# Nanobody design against a phage XkdN-like protein

The surface this nanobody covers on its target, a phage XkdN-like protein from Negativicutes, consists of several helices, a pair of short strands and the loops nearby. All structures and changes in binding described here are a computer model's predictions, with no experimental observation behind them.

Target sequence: MNLAEALLAADAGKVMKKATKDFEVKRLSGIIGEPFLLHLCQIPSRRVREIQDGAVKFDRNNKPVGADTYKLQIMLLVDGITNKDFDNREVLKHYGAGTRKDLFEKLFNAGEIADIAEQITELCGFGGEQGAAKVEEVKN

Starting nanobody: QVQLQESGGGLVQAGGSLRLSCVASGRTAGIFIMVWFRQAPGKERKFVAAINNGKTYYAESVKGRFTISRDNAKNTVHLQMNSLKPEDTAVYYCHSQAFFTYFDYWGKGTQVTVSS

A model of the two together, with the target as the first chain:
Amino acid sequence: MNLAEALLAADAGKVMKKATKDFEVKRLSGIIGEPFLLHLCQIPSRRVREIQDGAVKFDRNNKPVGADTYKLQIMLLVDGITNKDFDNREVLKHYGAGTRKDLFEKLFNAGEIADIAEQITELCGFGGEQGAAKVEEVKN
Amino acid sequence: QVQLQESGGGLVQAGGSLRLSCVASGRTAGIFIMVWFRQAPGKERKFVAAINNGKTYYAESVKGRFTISRDNAKNTVHLQMNSLKPEDTAVYYCHSQAFFTYFDYWGKGTQVTVSS
């Protein structure tokens, strides 16, 4: 099979469609009395790399020594949560938040931030730590 | 949970070469930065080299002599060490952080000894 021929025959809209899912924050659903649903979306690959690069920790000699996990997680939320409700200026003002990032830090606890970030990373193609590797071992 | 295992250490004469490997296993999806550190006896752990999204970084003391590379198909990072000097003698540690966890992962280390 010629890959170029297969790509030309394919529906470009289906090939390039971004992955999405809804995610319920149950604690907040209980407080507000109705489902608190986040609309999560795949982040473009270039932007994922920018988030990764921005989260690299450097020591006092400007050498990279690891990553700031919290910064990774919160920036995934900022880009991966698509609900326009979080851009509403009155909502931001009500919670004393200057930005979407500030609002998310006020709304969600550490465990929720980690859970939401994990869902977003799965949408970005990092699904299941061993899923891709196990499929390759079995089929390839 | 990610497990890191170093290999390739040993005894080598000054001017020689060694190739260290760090194999990641377990929940390896989302690992993006891999760092080599080294620790000589009685000294603090020091940065050696790192790779993140294809971009490489080196300590000044090893620049031009060491090369870090990543084999994504094998979840392996290599450190090619050329022109070895006695001052490169240390335990070399592999370190990483996964995209979706809070945990830093460290290997148990591999001894490199460079004799004059």

Residues are numbered sequentially along each chain, not by an antibody scheme. Each mutant is made from, and compared with, the parent sequence, meaning the best nanobody so far.

1. With valine in place of Ala29 and phenylalanine in place of Ile33, both in CDR1, predicted affinity falls. In the parent sequence, Ala29 only grazes the target, while Ile33 rests against target Val56 and Gly66. A ring may be too bulky so close to the strands, but the mutant has no reliable modelled placement to confirm this.

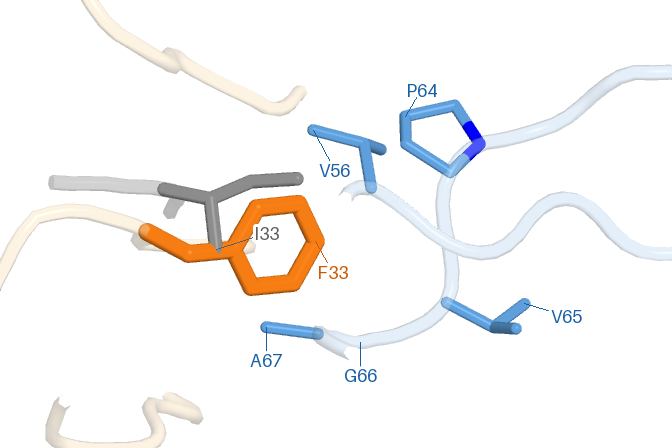
Phenylalanine in place of Ile33 near target Val56 and Gly66, with the old side chain gray, the new one orange and target residues blue. The close-ups each come from a single predicted structure, whose polar contacts are dashed; the text goes by what most predictions agree on, which may be fewer bonds.

2. Arginine in place of Tyr57 (CDR2) and aspartate in place of His95 (CDR3) decrease predicted affinity. Tyr57 lies against target Pro64, and His95 hydrogen-bonds to the backbone of target Val65. Charged groups may suit this nonpolar patch poorly, although the new complex is too uncertain to interpret.

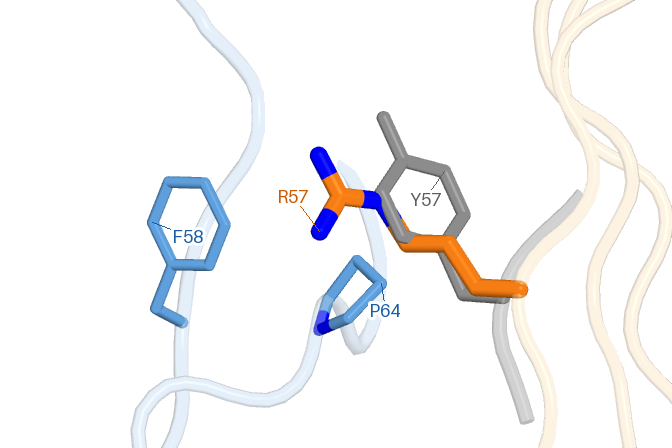
Arginine in place of Tyr57, with target Phe58 and Pro64.

3. This mutant has histidine in place of Arg27 and tryptophan in place of Phe32, and predicted affinity falls. In the parent's CDR1, Arg27 forms a salt bridge with target Glu118, and Phe32 sits among target Gln52, Ala67 and Leu72. No dependable pose emerges, but the shorter, mostly neutral histidine probably cannot keep the bridge, and tryptophan may crowd its neighbours.

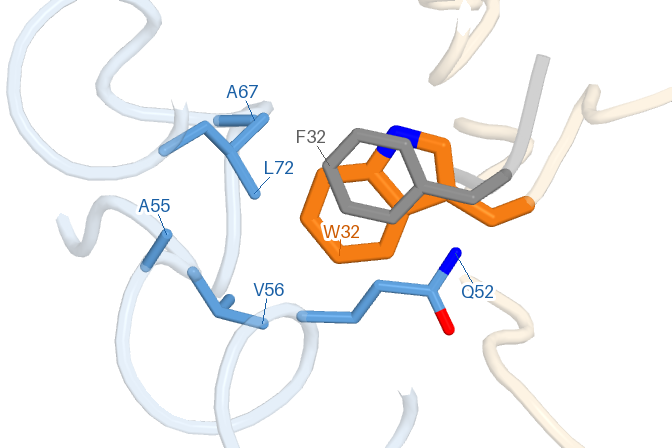
Tryptophan in place of Phe32, with target Gln52, Ala67 and Leu72.

4. With valine in place of Asn52 (CDR2) and glycine in place of Phe100 (CDR3), predicted affinity rises sharply. Position 52 trades a hydrogen bond to target Asp53 for nonpolar contact with target Pro64. Position 100 only brushes target Thr121 either way, but glycine may let the loop settle, since neighbouring Phe99 now reaches target Ile51. The gain comes even though Ile33 leaves target Val56 and His95 loses its hydrogen bond. Either change could be responsible, and both enter the parent sequence.

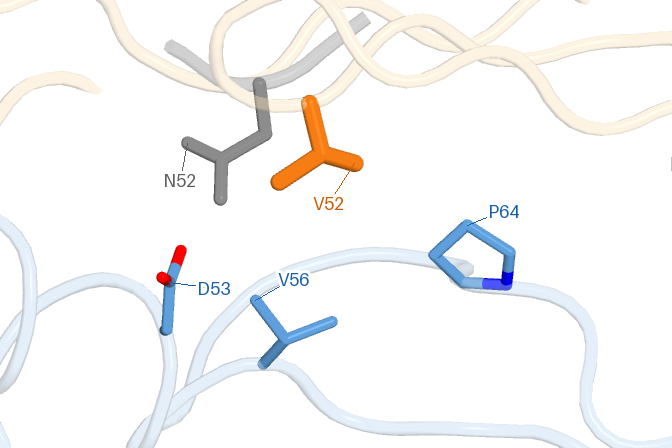
Valine in place of Asn52, with target Asp53, Val56 and Pro64.

5. Leucine in place of Phe32 and tryptophan in place of Tyr102 (CDR3) bring a large decrease in predicted affinity. Leucine still touches target Gln52 but loses target Ala67 and Leu72. Where Tyr102 meets target Ala114, tryptophan spreads across the helices, reaching target Leu72, Leu76 and Thr121 among others. That broader contact may come at its neighbours' expense, as Ala29 loses target Phe126 and Phe99 loses target Ile51.

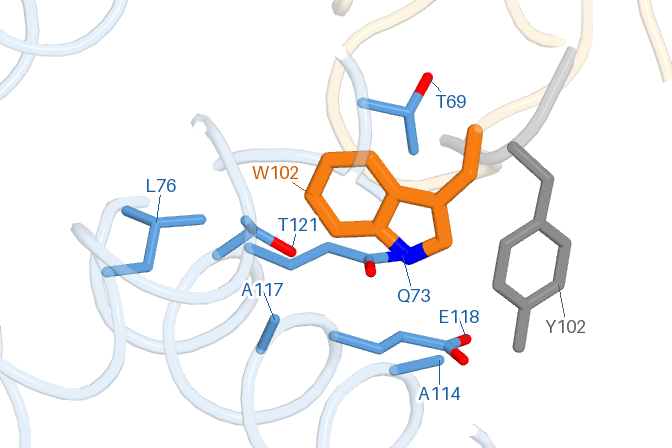
Tryptophan in place of Tyr102, with target Leu76, Ala114 and Thr121.

6. CDR2 takes leucine in place of Val52 and tryptophan in place of Tyr57, and predicted affinity falls steeply. Both parent residues lean on target Pro64, so enlarging them together may overfill the space around it. The mutant cannot be placed with confidence.

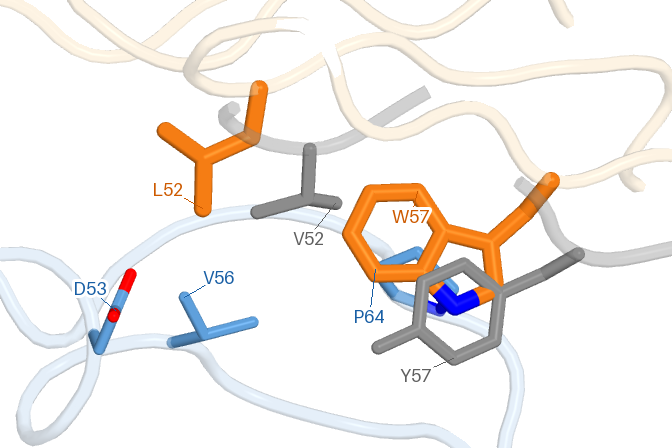
Leucine in place of Val52 and tryptophan in place of Tyr57, with target Val56 and Pro64.

7. With leucine in place of Ala50 (CDR2) and glutamine in place of Thr101 (CDR3), predicted affinity is about the same. Alanine hardly reaches target Pro64, whereas leucine contacts target Val56 and Gly66. Glutamine gives up threonine's faint contact with target Thr69. The nanobody also sits differently, so the leucine contacts are not simple additions, and the parent sequence stays.

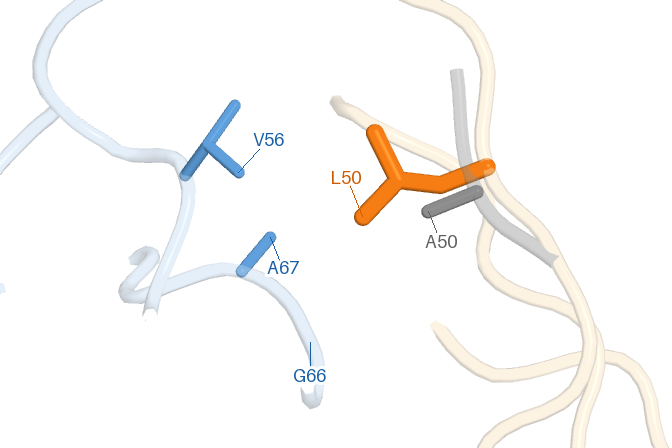
Leucine in place of Ala50 near target Val56 and Gly66, with the old binder laid onto the new pose.

8. Glutamine in place of Phe32, together with leucine in place of Gln97 (CDR3), greatly decreases predicted affinity. Gln97 hydrogen-bonds to target Thr69 and the backbone of target Ala67, which a leucine side chain cannot do. Removing the Phe32 ring from the same patch probably compounds the loss, though there is no trustworthy pose to check.

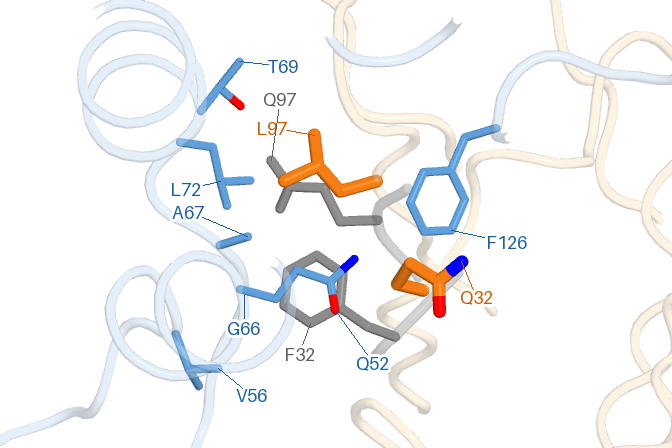
Leucine in place of Gln97 and glutamine in place of Phe32, with target Ala67, Thr69 and Leu72.

9. Valine in place of Ala29 and aspartate in place of Tyr57 leave predicted affinity essentially level. Valine keeps the contact with target Phe126 and adds target Gly131. Aspartate stays against target Pro64 and forms a salt bridge with target Lys63, which may only make up for the lost ring. Neither change is kept.

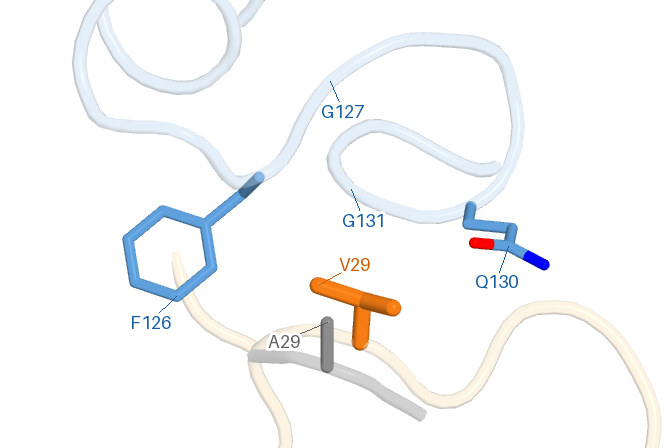
Valine in place of Ala29, with target Phe126 and Gly131.

10. With histidine in place of Asn53 (CDR2) and leucine in place of Tyr102, predicted affinity increases. Like asparagine, histidine lies against target Arg49 and hydrogen-bonds to target Gln52, but it also hydrogen-bonds to that arginine. Leucine preserves the contact with target Ala114 using a smaller side chain. The extra bond is a plausible cause, though the changes are not separated. Both are carried forward.

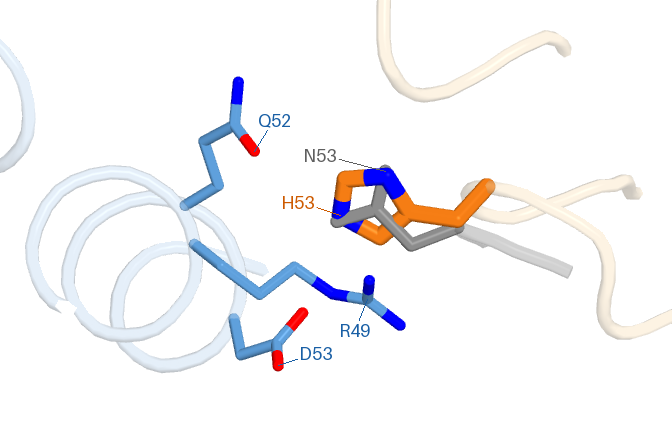
Histidine in place of Asn53, with target Arg49, Gln52 and Asp53.

11. CDR3 receives phenylalanine in place of Gln97 and glycine in place of Phe103, and predicted affinity rises. The new ring exchanges glutamine's hydrogen bonds for packing against target Ala67, Thr69 and Leu72. Phe103 only skims target Thr69, and glycine makes no lasting contact. Nearby, Leu102 gains target Leu72 and Phe99 gains target Thr121, while Phe32 gives up target Ala67 and Leu72. CDR3 seems to take over this hydrophobic patch, and the mutant becomes the parent sequence.

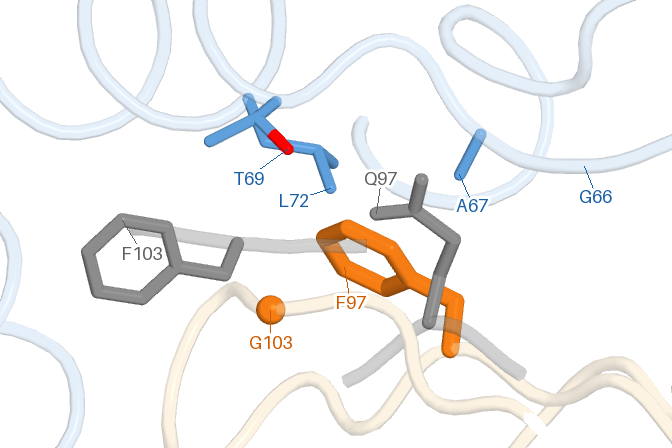
Phenylalanine in place of Gln97 and glycine in place of Phe103, with target Ala67, Thr69 and Leu72.

12. With tyrosine in place of Ile33 and glutamate in place of Ala50, predicted affinity falls sharply. Ile33 now fits against target Pro64 and Gly66, with Ala50 close by. A large ring and a charge may both be hard to accommodate there, but the mutant's placement is unresolved.

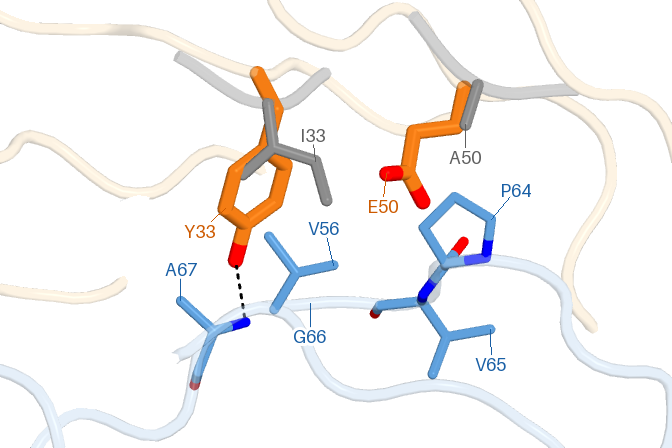
Tyrosine in place of Ile33 and glutamate in place of Ala50, with target Pro64, Val65 and Gly66.

13. Alanine in place of Arg27 and serine in place of Phe32 decrease predicted affinity. The salt bridge to target Glu118 disappears, and serine scarcely reaches target Gln52, where the ring rests in the parent. His53 also loses its hydrogen bond to that glutamine, and Ile33 slips off target Pro64, suggesting effects beyond the changed positions.

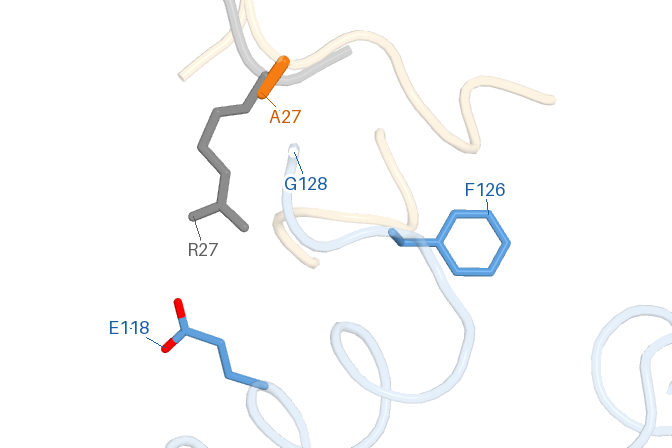
Alanine in place of Arg27, with target Glu118 and Phe126.

14. Here serine in place of Phe32 is paired with aspartate in place of Tyr58 (CDR2), and predicted affinity falls. Position 58 hydrogen-bonds to target Lys63 through its own backbone, so that bond survives. Serine again makes little contact, and the same His53 and Ile33 losses recur with Arg27 intact, pointing to the missing Phe32 ring as the likely cause.

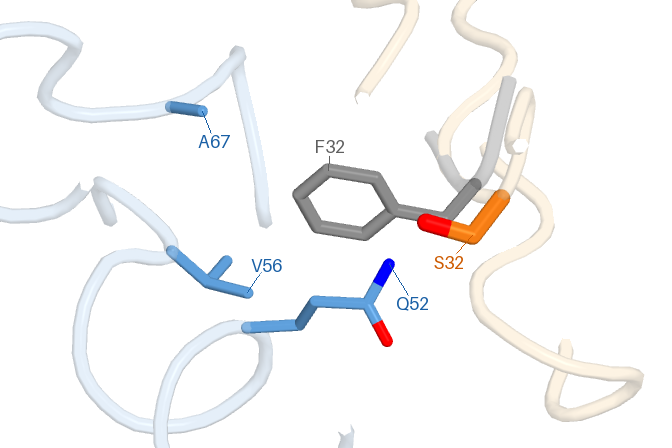
Serine in place of Phe32, with target Gln52, Val56 and Ala67.

15. Threonine in place of Phe32 and lysine in place of Tyr57 produce a large fall in predicted affinity. Threonine, like serine, hardly meets target Gln52, with the same losses at His53 and Ile33. Lysine retains contact with target Pro64, but its positive charge near target Lys63 may add a penalty. That would fit the results with arginine and aspartate at position 57.

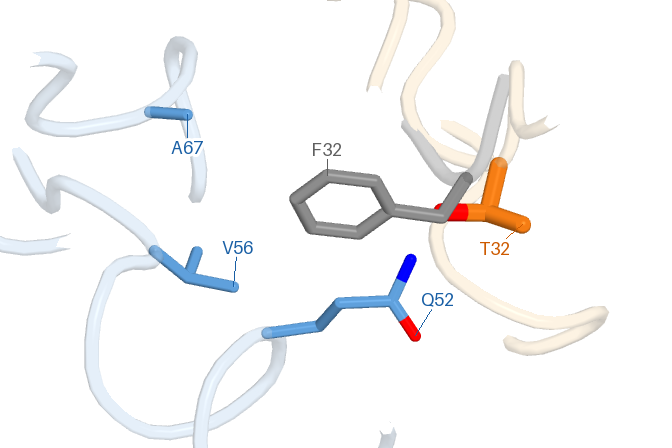
Threonine in place of Phe32, with target Gln52, Val56 and Ala67.

16. With serine in place of Val35 (CDR1) and tryptophan in place of Tyr58, predicted affinity holds roughly steady. Serine loses valine's contact with target Val65, while tryptophan keeps the backbone hydrogen bond to target Lys63. A new contact between Tyr57 and target Phe58 may offset packing lost here and elsewhere. The parent sequence is retained.

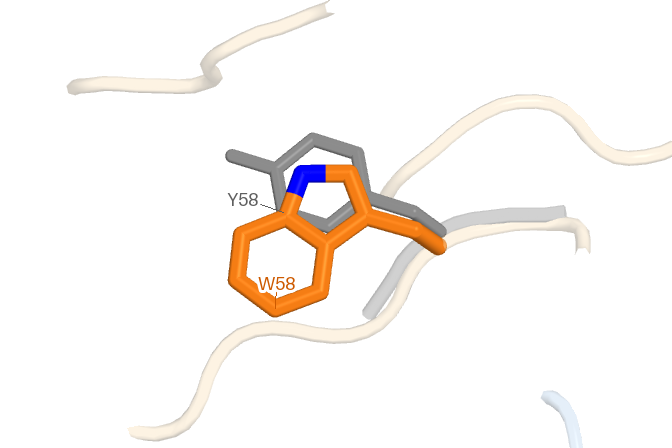
Tryptophan in place of Tyr58, with no target residue close enough to be drawn.

17. Asparagine in place of Phe97 and serine in place of Leu102 leave predicted affinity about unchanged. Asparagine still touches target Ala67 and Thr69 and hydrogen-bonds to that alanine's backbone. Serine gives up leucine's packing on the helices, but its backbone bonds to target Thr69, and Phe32 returns to target Ala67 and Leu72. This more polar arrangement appears to compensate, but it is not carried forward.

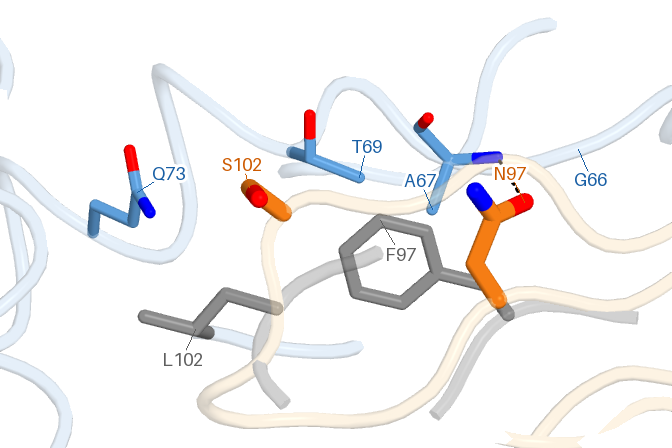
Serine in place of Leu102 and asparagine in place of Phe97 near target Ala67 and Thr69, with the old binder laid onto the new pose.

18. With tyrosine in place of Ala50 and glutamine in place of His53, predicted affinity decreases greatly. Glutamine keeps histidine's partners and adds a hydrogen bond to target Asp53, and tyrosine presses on target Lys63 and Pro64. However, Val35 loses target Val65 and framework Phe47 loses target Pro64, so the tyrosine may be wedging the surfaces apart.

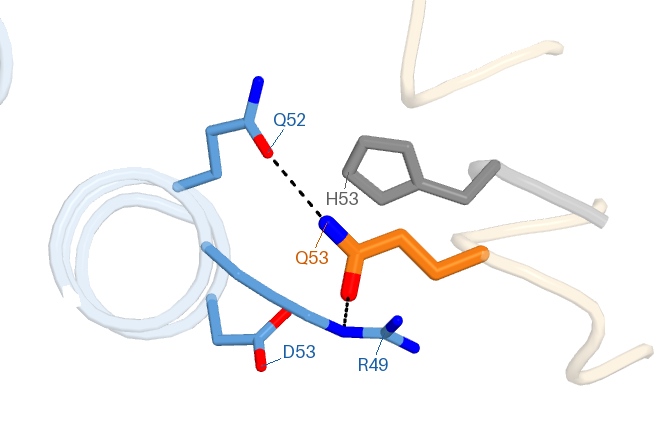
Glutamine in place of His53, with target Arg49, Gln52 and Asp53.

The best design overall is mutant 11, with a confidently modelled interface and predicted affinity far above that of the starting nanobody. Its accumulated changes give it Val52, His53, Phe97, Gly100, Leu102 and Gly103.

Final nanobody: QVQLQESGGGLVQAGGSLRLSCVASGRTAGIFIMVWFRQAPGKERKFVAAIVHGKTYYAESVKGRFTISRDNAKNTVHLQMNSLKPEDTAVYYCHSFAFGTLGDYWGKGTQVTVSS

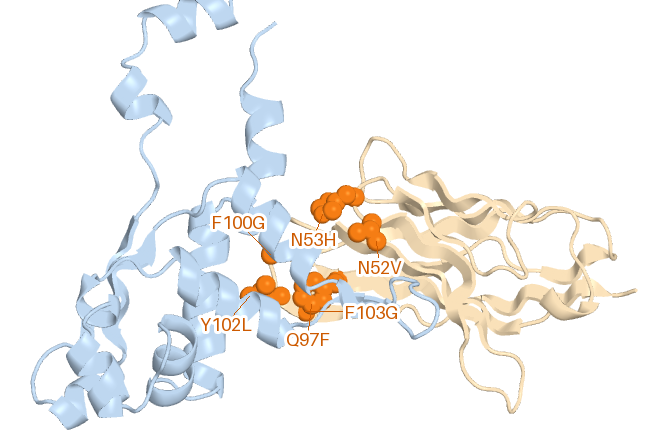
The whole final complex, with the target pale blue, the binder pale orange and side chains that differ from the start as orange spheres.

On the helices, the predictions favor hydrophobic CDR3 side chains. The binder's Phe97, Phe99 and Leu102 gather around target Leu72, with the latter two extending to target Leu76 and Thr121, although a hydrogen-bonding pair at 97 and 102 does about as well. Glycine serves at 100 and 103, where rings make little contact. At the polar edges, the favored design pairs His53 with target Arg49 and Gln52, and Arg27 with target Glu118.

Around target Pro64 and the strands, the predictions favor compact nonpolar residues, namely the binder's Ile33, Ala50 and Val52, alongside the framework rings of Phe37 and Phe47. They also favor keeping Phe32, since predicted affinity falls in every mutant that replaces it. Because the changes all come in pairs, what to avoid is an inference: aromatic rings at binder positions 33 and 50, glutamate at 50, extra bulk at 52 and 57 together, and a positive charge at 57.